Mutating an antibody Fv against ribosomal protein uL22

The target is large ribosomal subunit protein uL22 from unclassified Candidatus Sumerlaeota: MVSRATARFQPVAPRKMRYVADLIRGMTVAEAQTALSLLHRPSAVPIIKRLLGSAAANSQRADSDDLVVGRIWVGGGPTLKRWRARALGRGVTIRKRSSHITIELTGPLGGSEEA

The starting binder, with VH and VL each numbered sequentially, is: VH: DVQLQESGPSLVKPSQTLSLTCSVTGDSIRGQWWSWIRKFPGNRLEYMGYVFDSIFKIYNPSLKSRISITRDTSKNQYYLDLNSVTTEDTATYYCANLQNPYWGQGTLVTVSA VL: DIVLTQSPATLSVTPGNSVSLSCRASQSISYSLHWYQQKSHESPRLLIKAVSSLASGIPSRFSGSGSGTDFTLSINSVETEDFGMYFCQQHSNLIKTFGGGTKLEIK

Predicted complex (target, then binder):
Amino acid sequence: MVSRATARFQPVAPRKMRYVADLIRGMTVAEAQTALSLLHRPSAVPIIKRLLGSAAANSQRADSDDLVVGRIWVGGGPTLKRWRARALGRGVTIRKRSSHITIELTGPLGGSEEA
Amino acid sequence: DVQLQESGPSLVKPSQTLSLTCSVTGDSIRGQWWSWIRKFPGNRLEYMGYVFDSIFKIYNPSLKSRISITRDTSKNQYYLDLNSVTTEDTATYYCANLQNPYWGQGTLVTVSA
Amino acid sequence: DIVLTQSPATLSVTPGNSVSLSCRASQSISYSLHWYQQKSHESPRLLIKAVSSLASGIPSRFSGSGSGTDFTLSINSVETEDFGMYFCQQHSNLIKTFGGGTKLEIK
């Protein structure tokens, strides 16, 4: 493992996030960024593009575009509820499923060097 | 274990469409990239293309106007169609997944009048 | 497209000797290169991924090196089961290509 990045509590259902994760698994960073640009998944793609960029930047390598998405996984997060008890006991419940997603980049040599 | 098996005609006439099937057992074809590769009589290998689903498909530019790769998840199969074949399309055709590569055993297709 | 040029086209060797096979890319592919072996009437077999990482079950007499545009597959003490075709394959972008191959044959 050369680097990793995690995005927690993302307001996207795990199934939607996993579709995109599966698509880019095993690609280089450059390949994955290209594929993500072609993909019409407006809730998950921006999150994963940013996370991939963060993982690449965390490597502190000039050749970070050649790193490989070695592991990528999505965990279910809590259902995000927003409700409040107001003065008259009123509340509004808003439910959205959330996700945690982690990207680990590996070096092209199969081993990893952490800076 | 995952197994891949190519099937289809061994002889195709010029100008016709070459159609092959890859049957996959031991894993679902969903959520993975699936490819077709061919080996010419001179031992040259060519990556023809690969697909993730009905939308995300990457084709070799040299074949772009002639190639179609499709899949049927209910049958756990994916397909190659190569239009307007010539004798230069005579090759052994392999199916393979992209990630771990599991390969089929290959099928020889001869294009001949 | 990225062109991979393999040399020599044919390499004759006596078992027990060591050899090196060359793969040159038309542009930098960094470490995005695999090596495959194909024996007669068999499917290709992955030998080495990412330039130098041995695939599962591959003997340690195989090794790989290089980066950028110039890559080498080395076989120390060639065995009779090693004869066949060797291909490099790049995956640095969405379009994947193979080299022309090197035939390793008994001298």
């Amino acid at each position: 493992m050369v680097s990793r990045a995690t995005a927690r509590f993302q307001p996207v259902a795990p199934r939607k996030m996993r579709y995109v994760a599966d698509l880019i698994r095993g690609m280089t960073v450059a390949e994955a960024q290209t594929a993500l640009s072609l993909l019409h998944r407006p809730s998950a793609v921006p999150i994963i593009k940013r996370l991939l960029g963060s993982a690449a930047a965390n490597s502190q390598r000039a050749d970070s575009d050649d790193l490989v998405v070695g592991r990528i996984w999505v965990g279910g997060g809590p259902t995000l509820k927003r409700w409040r008890a107001r003065a008259l006991g009123r509340g509004v419940t808003i439910r959205k499923r959330s996700s945690h997603i982690t990207i680990e980049l590996t070096g092209p040599l199969g081993g990893s060097e952490e800076a | 274990d995952v197994q891949l098996q190519e099937s289809g005609p061994s002889l195709v006439k010029p100008s016709q469409t070459l159609s092959l099937t890859c049957s996959v057992t031991g894993d679902s074809i969903r959520g993975q990239w699936w490819s077709w590769i061919r080996k010419f009589p001179g031992n040259r290998l060519e990556y023809m293309g690969y697909v993730f689903d009905s939308i995300f498909k990457i084709y070799n530019p040299s074949l772009k106007s002639r190639i179609s790769i499709t899949r049927d998840t209910s049958k756990n199969q994916y397909y190659l169609d190569l239009n307007s074949v010539t004798t230069e399309d005579t090759a052994t055709y392999y199916c393979a997944n992209l990630q771990n590569p599991y390969w089929g055993q290959g099928t020889l297709v001869t294009v001949s009048a | 497209d990225i062109v991979l040029t393999q040399s020599p086209a044919t390499l004759s060797v006596t078992p027990g000797n060591s050899v090196s096979l060359s793969c040159r890319a038309s542009q930098s592919i960094s470490y995005s290169l695999h090596w495959y072996q194909q024996k007669s009437h068999e499917s290709p077999r992955l030998l080495i991924k990412a330039v130098s990482s041995l695939a599962s079950g591959i003997p340690s007499r195989f090794s790989g090196s290089g980066s950028g545009t110039d890559f080498t597959l080395s076989i120390n003490s060639v065995e009779t089961e090693d004869f066949g075709m060797y291909f490099c394959q790049q995956h640095s972008n969405l379009i994947k290509t193979f080299g022309g191959g090197t035939k390793l044959e008994i001298k």

All structures and binding effects here are computed rather than measured.

We begin with N to D at VL position 93, where the asparagine grazes target E31. Grafting this mutation onto the starting design, our current lead, greatly loosens its predicted grip. No reliable pose emerges, perhaps because the new carboxylate repels E31.

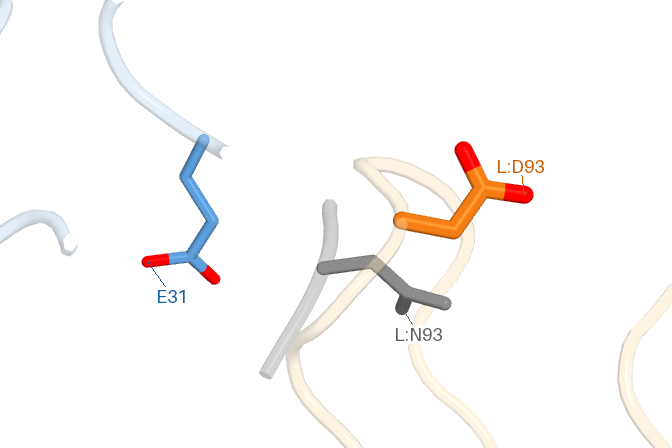
N to D at VL position 93 near target E31, with the old side chain gray, the new one orange and the target blue. The close-ups each come from a single predicted structure, whose polar contacts are dashed; a bond that most other predictions lack is treated as absent in the text.

The next variant combines F to Y at VH position 52 with K to V, S to L and L to V at VL positions 49, 52 and 94. VH F52 lies against target Y19, D22 and L23. VL K49 has no steady contact, VL S52 brushes target L109, and VL L94 rests on target T34. The takeaway is that predicted binding deteriorates sharply. With no dependable pose, the cause stays unresolved.

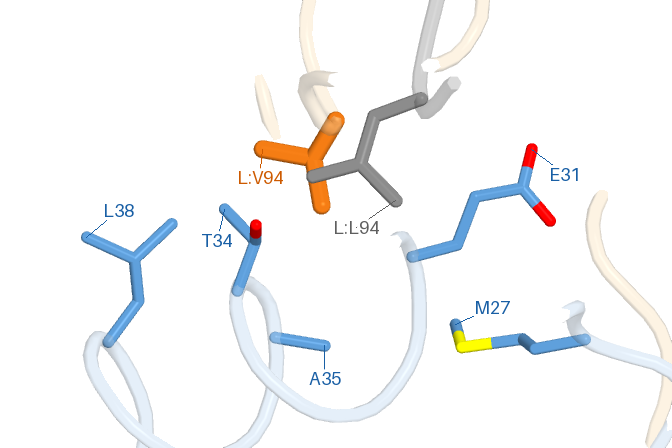
L to V at VL position 94, with target M27, T34 and A35.

Now take L to P at VL position 94 alone, replacing the leucine on target T34. Against the current lead, it is predicted to be far worse. The model finds no convincing placement; proline probably sacrifices nonpolar reach and constrains the loop.

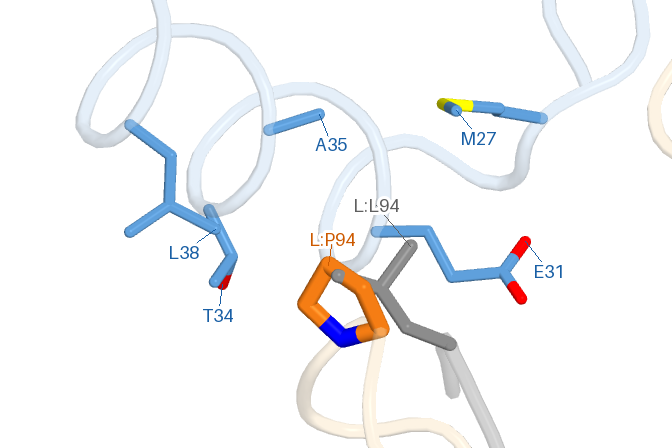
L to P at VL position 94, with target M27, T34 and A35.

Another variant joins F to Y and F to I at VH positions 52 and 56 with A to L and S to T at VL positions 50 and 53. VH F52 meets target Y19, D22 and L23, and VH F56 covers target L23, L38 and L39. VL A50 contacts target P108 and L109, while VL S53 skims target L109 and G110. Introduced together, these mutations compromise predicted affinity. VH Y52 adds hydrogen bonds to the target backbone, VH I56 keeps the same leucines, and VL L50 shifts to target V68. These contacts do not clearly explain the loss.

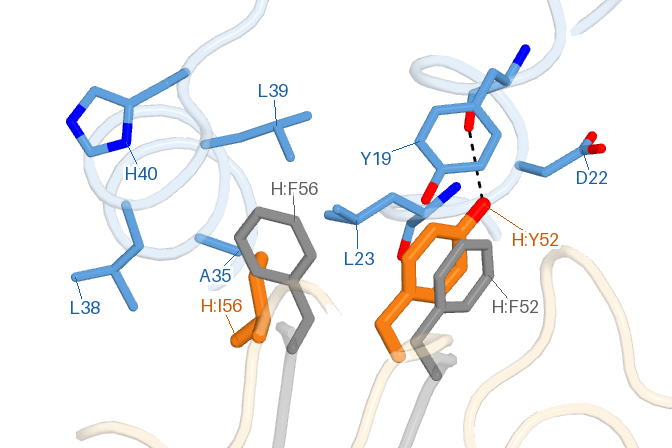
F to Y and F to I at VH positions 52 and 56, with target Y19, D22, L23, L38 and L39.

Y to T at VL position 31 removes a ring lying on target L109. Predicted binding is roughly preserved, and the lead stays. Threonine touches neighboring target P108 instead, suggesting that the ring is dispensable.

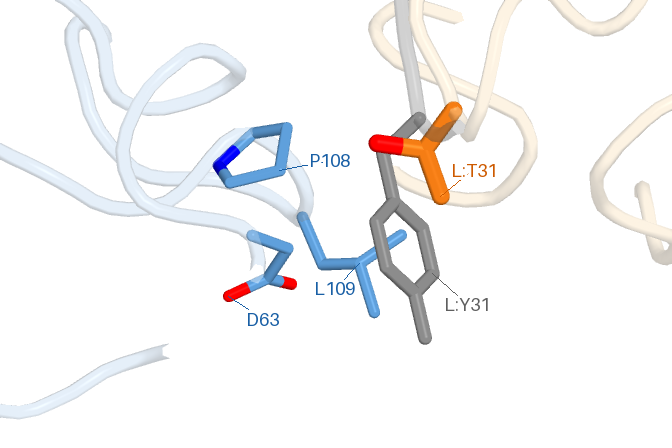
Y to T at VL position 31, with target D63, P108 and L109.

Next come S to N and N to Y at VL positions 92 and 93. Both original residues graze target E31, and the serine also brushes target A30. Grafting the pair onto the current lead greatly weakens its modelled grip. No trustworthy pose results; the added bulk may crowd this part of CDR-L3.

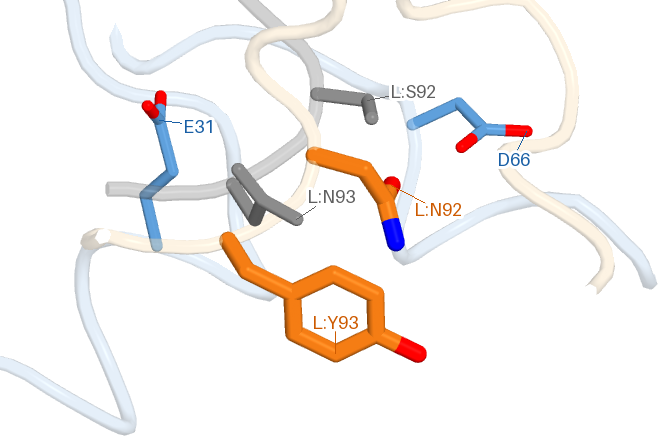
S to N and N to Y at VL positions 92 and 93, with target E31 and D66.

F to I at VH position 56 now accompanies S to K, N to T and L to R at VL positions 30, 93 and 94. The old residues respectively cover the target's leucine patch, hydrogen-bond to its D66, graze its E31 and rest on its T34. The upshot is a steep fall in predicted binding, with no reliable pose. Placing a charge at a nonpolar contact is one possible cause.

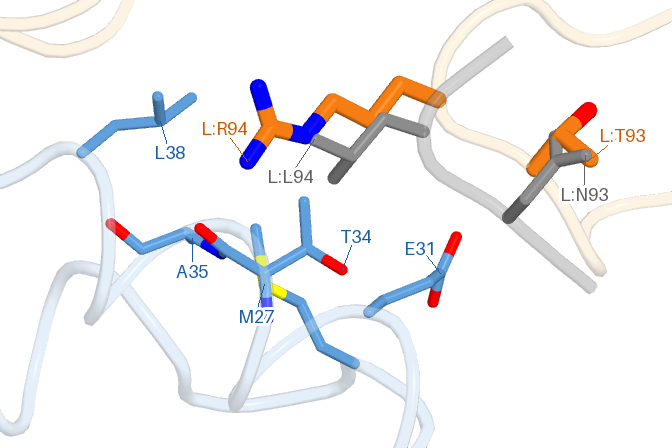
N to T and L to R at VL positions 93 and 94, overlaid on the earlier pose near target E31 and T34.

Consider F to D at VH position 56 with S to R, N to S and L to I at VL positions 92, 93 and 94. The phenylalanine covers the target's leucines, while the VL stretch borders target A30, E31 and T34. Compared with the current lead, the prediction is far worse. The complex is uncertain, though burying aspartate among leucines is probably costly.

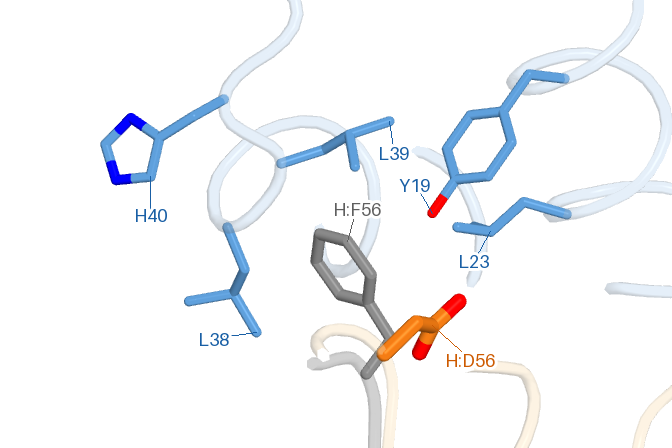
F to D at VH position 56, overlaid on the earlier pose near target L23, L38 and L39.

The following variant has D to L and F to V at VH positions 53 and 56, plus Y to V and S to D at VL positions 31 and 53. VH D53 hydrogen-bonds to target Y19, VH F56 covers the leucine patch, and both VL residues adjoin target L109. Together the mutations give a severely reduced predicted affinity. No pose is convincing, but leucine cannot supply the aspartate's hydrogen bond, which may contribute.

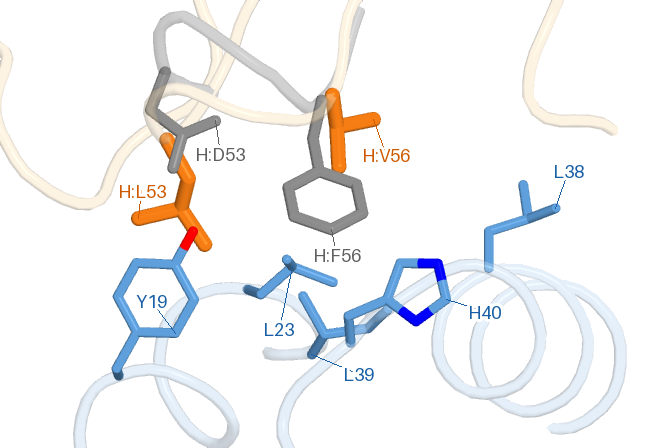
D to L and F to V at VH positions 53 and 56, overlaid on the earlier pose near target Y19, L23 and L39.

W to H at VH position 33 replaces a residue that hydrogen-bonds to the backbone of target L23 and leans on target L23 and M27. Predicted binding is greatly improved, and this variant becomes the current lead. Histidine keeps those contacts, while VL S32 gains a hydrogen bond to target D66 and VL L94 reaches target M27. The smaller ring may let the Fv settle closer without losing its donor.

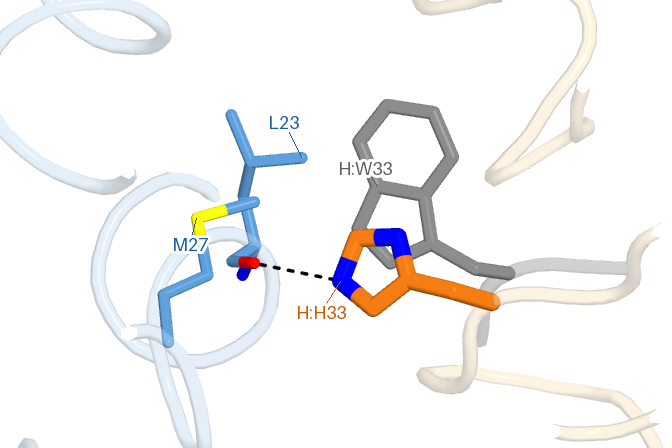
W to H at VH position 33, with target L23 and M27.

Next are F to L at VH position 56 and N to T at VL position 93. The phenylalanine now touches target L23, A35 and L39, and the asparagine still grazes target E31. Adding both mutations loosens the lead's predicted grip. VH L56 misses target A35, and VH F52 and D53 lose target Y19, suggesting that a large ring helps position CDR-H2.

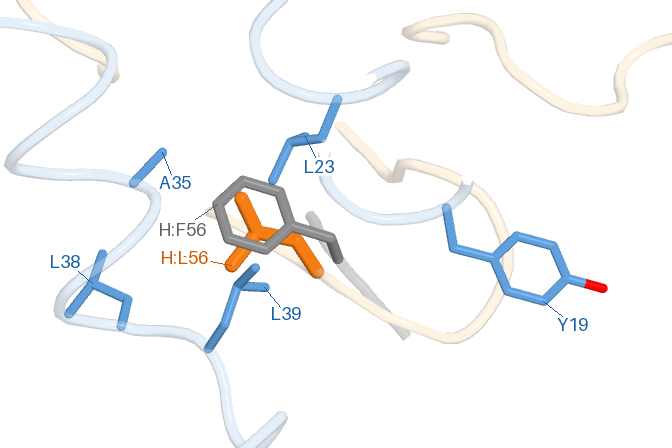
F to L at VH position 56, with target Y19, L23, A35 and L39.

H to M at VH position 33 is paired with N to R at VL position 93, altering the contacts with target L23 and M27 and the light touch on target E31. The result is that predicted binding deteriorates. Arginine still only grazes E31, while methionine retains L23 but loses the backbone hydrogen bond and M27, the likelier cause.

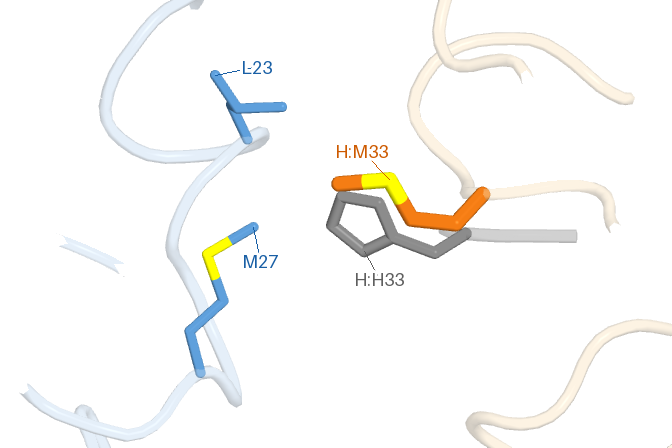
H to M at VH position 33, with target L23 and M27.

Now take Y to H and H to Y at VL positions 31 and 91. VL Y31 currently hydrogen-bonds through its backbone to target D66, and VL H91 skims target T28 and E31. Against the current lead, this variant is predicted to be better, and replaces it. VL H31 hydrogen-bonds to D66, which gains contact with VL S30 but loses its bond to VL S32. VL Y91 settles on T28, so fuller packing may help, though neither mutation is isolated.

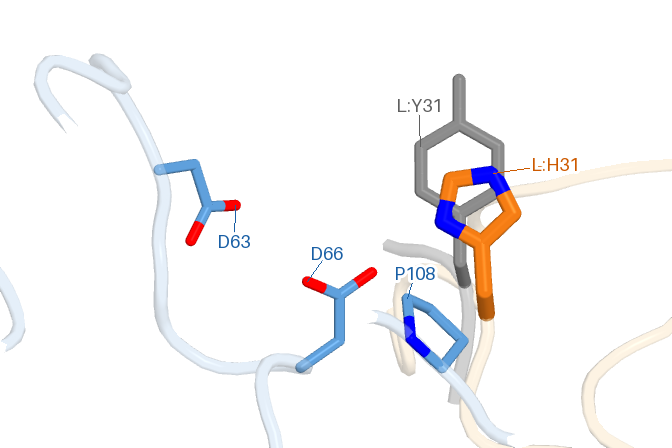
Y to H at VL position 31, with target D63, D66 and P108.

F to W at VH position 56 comes with H to R, S to T and N to T at VL positions 31, 53 and 93. The old residues respectively cover target L23, A35 and L39, bond to target D66, skim the target's L109 loop and graze target E31. Introduced into the binder, the mutations improve predicted affinity, and all are carried forward. VH W56 adds target L38, and VL R31 lies against D66. VL S30 moves its hydrogen bond from D66 to target D63, and VL S92 bonds to E31, backbone to backbone. Broader nonpolar coverage and a positive charge beside an acidic loop could both contribute.

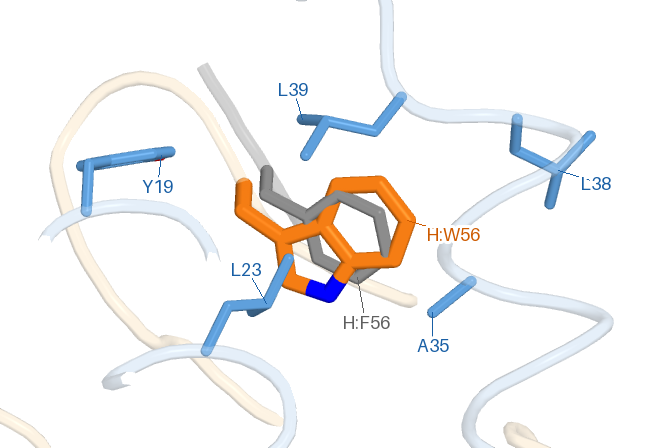
F to W at VH position 56, with target L23, A35, L38 and L39.

S to G at VL position 92 alters the residue making that backbone bond to target E31. Predicted binding is about the same, so the lead keeps serine. The bond disappears and VL L94 trades target M27 for E31, suggesting that the bond is not essential.

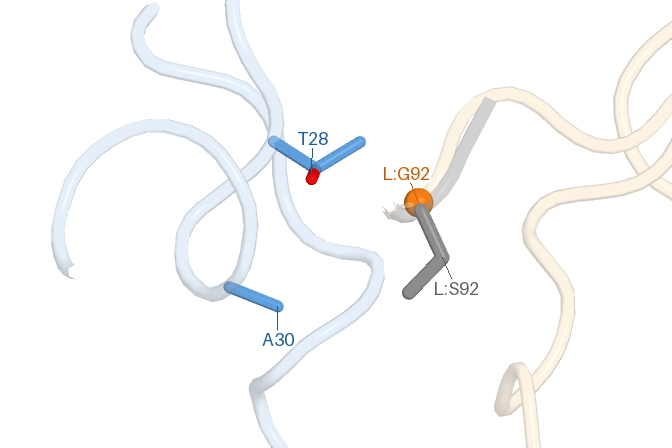
S to G at VL position 92, with target T28 and A30.

W to N at VH position 56 replaces the ring spanning target L23, A35, L38 and L39. Grafting it onto the current lead greatly loosens the predicted grip. Asparagine hydrogen-bonds to target Y19 but retains only L23 from that patch, and contacts with target G26, M27 and E31 are lost elsewhere. A polar bond apparently cannot replace broad hydrophobic burial.

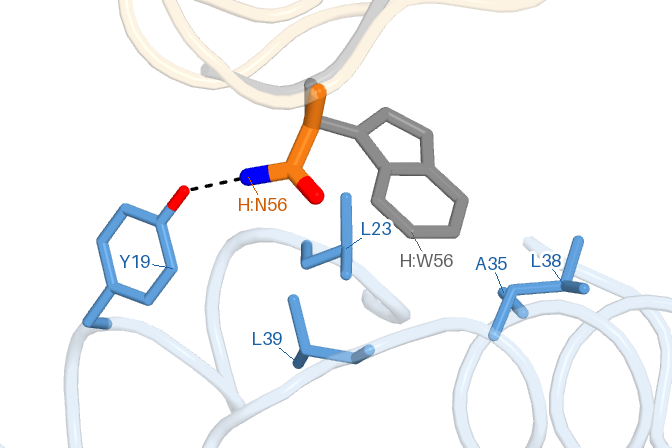
W to N at VH position 56, with target Y19, L23, A35, L38 and L39.

Y to F and L to Y at VL positions 91 and 94 change the ring on target T28 and the leucine on target M27, T34 and A35. The takeaway is that predicted binding deteriorates greatly. VL F91 only brushes T28, and although VL Y94 hydrogen-bonds to target E31 and A35, VL S30 loses target D63 and VL R31 loses target D66. Either the added bulk or the missing hydroxyl may shift VL.

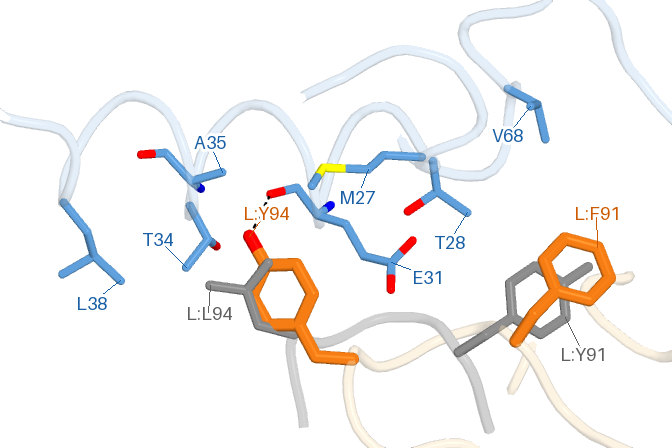
Y to F and L to Y at VL positions 91 and 94, with target M27, T28, E31, T34 and A35.

The best design, predicted to bind far better than the start, carries VH H33 and W56 with VL R31, T53, Y91 and T93: VH: DVQLQESGPSLVKPSQTLSLTCSVTGDSIRGQHWSWIRKFPGNRLEYMGYVFDSIWKIYNPSLKSRISITRDTSKNQYYLDLNSVTTEDTATYYCANLQNPYWGQGTLVTVSA VL: DIVLTQSPATLSVTPGNSVSLSCRASQSISRSLHWYQQKSHESPRLLIKAVSTLASGIPSRFSGSGSGTDFTLSINSVETEDFGMYFCQQYSTLIKTFGGGTKLEIK

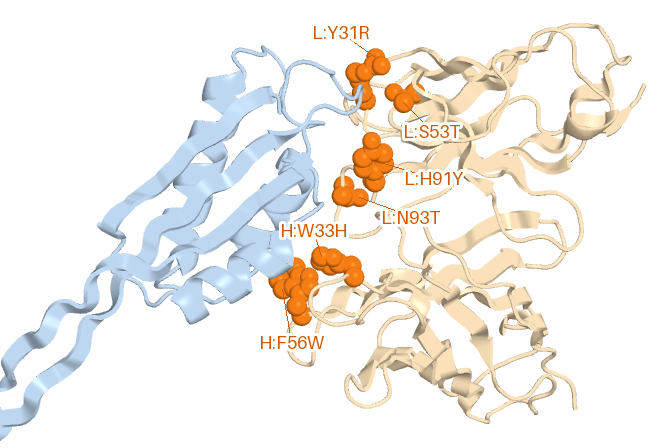
The final complex, with the target pale blue, the binder pale orange and the mutated side chains as orange spheres.

The predictions favor a compact hydrogen-bonding ring at VH position 33, facing the backbone of target L23, and a large aromatic at VH position 56, covering target L23, A35, L38 and L39. Single mutations support both choices. With less direct evidence, they favor keeping VH F52 and D53 against target Y19, VL Y91 on target T28, and VL L94 on target M27, T34 and A35. VL position 31 accepts varied side chains, with arginine plausibly suiting target D66, while the salt bridge from VL K96 to target E31 is retained but untested. They argue against small or polar residues at VH position 56, an acid at VL position 93, and replacing VL L94, since every variant that does so fares far worse.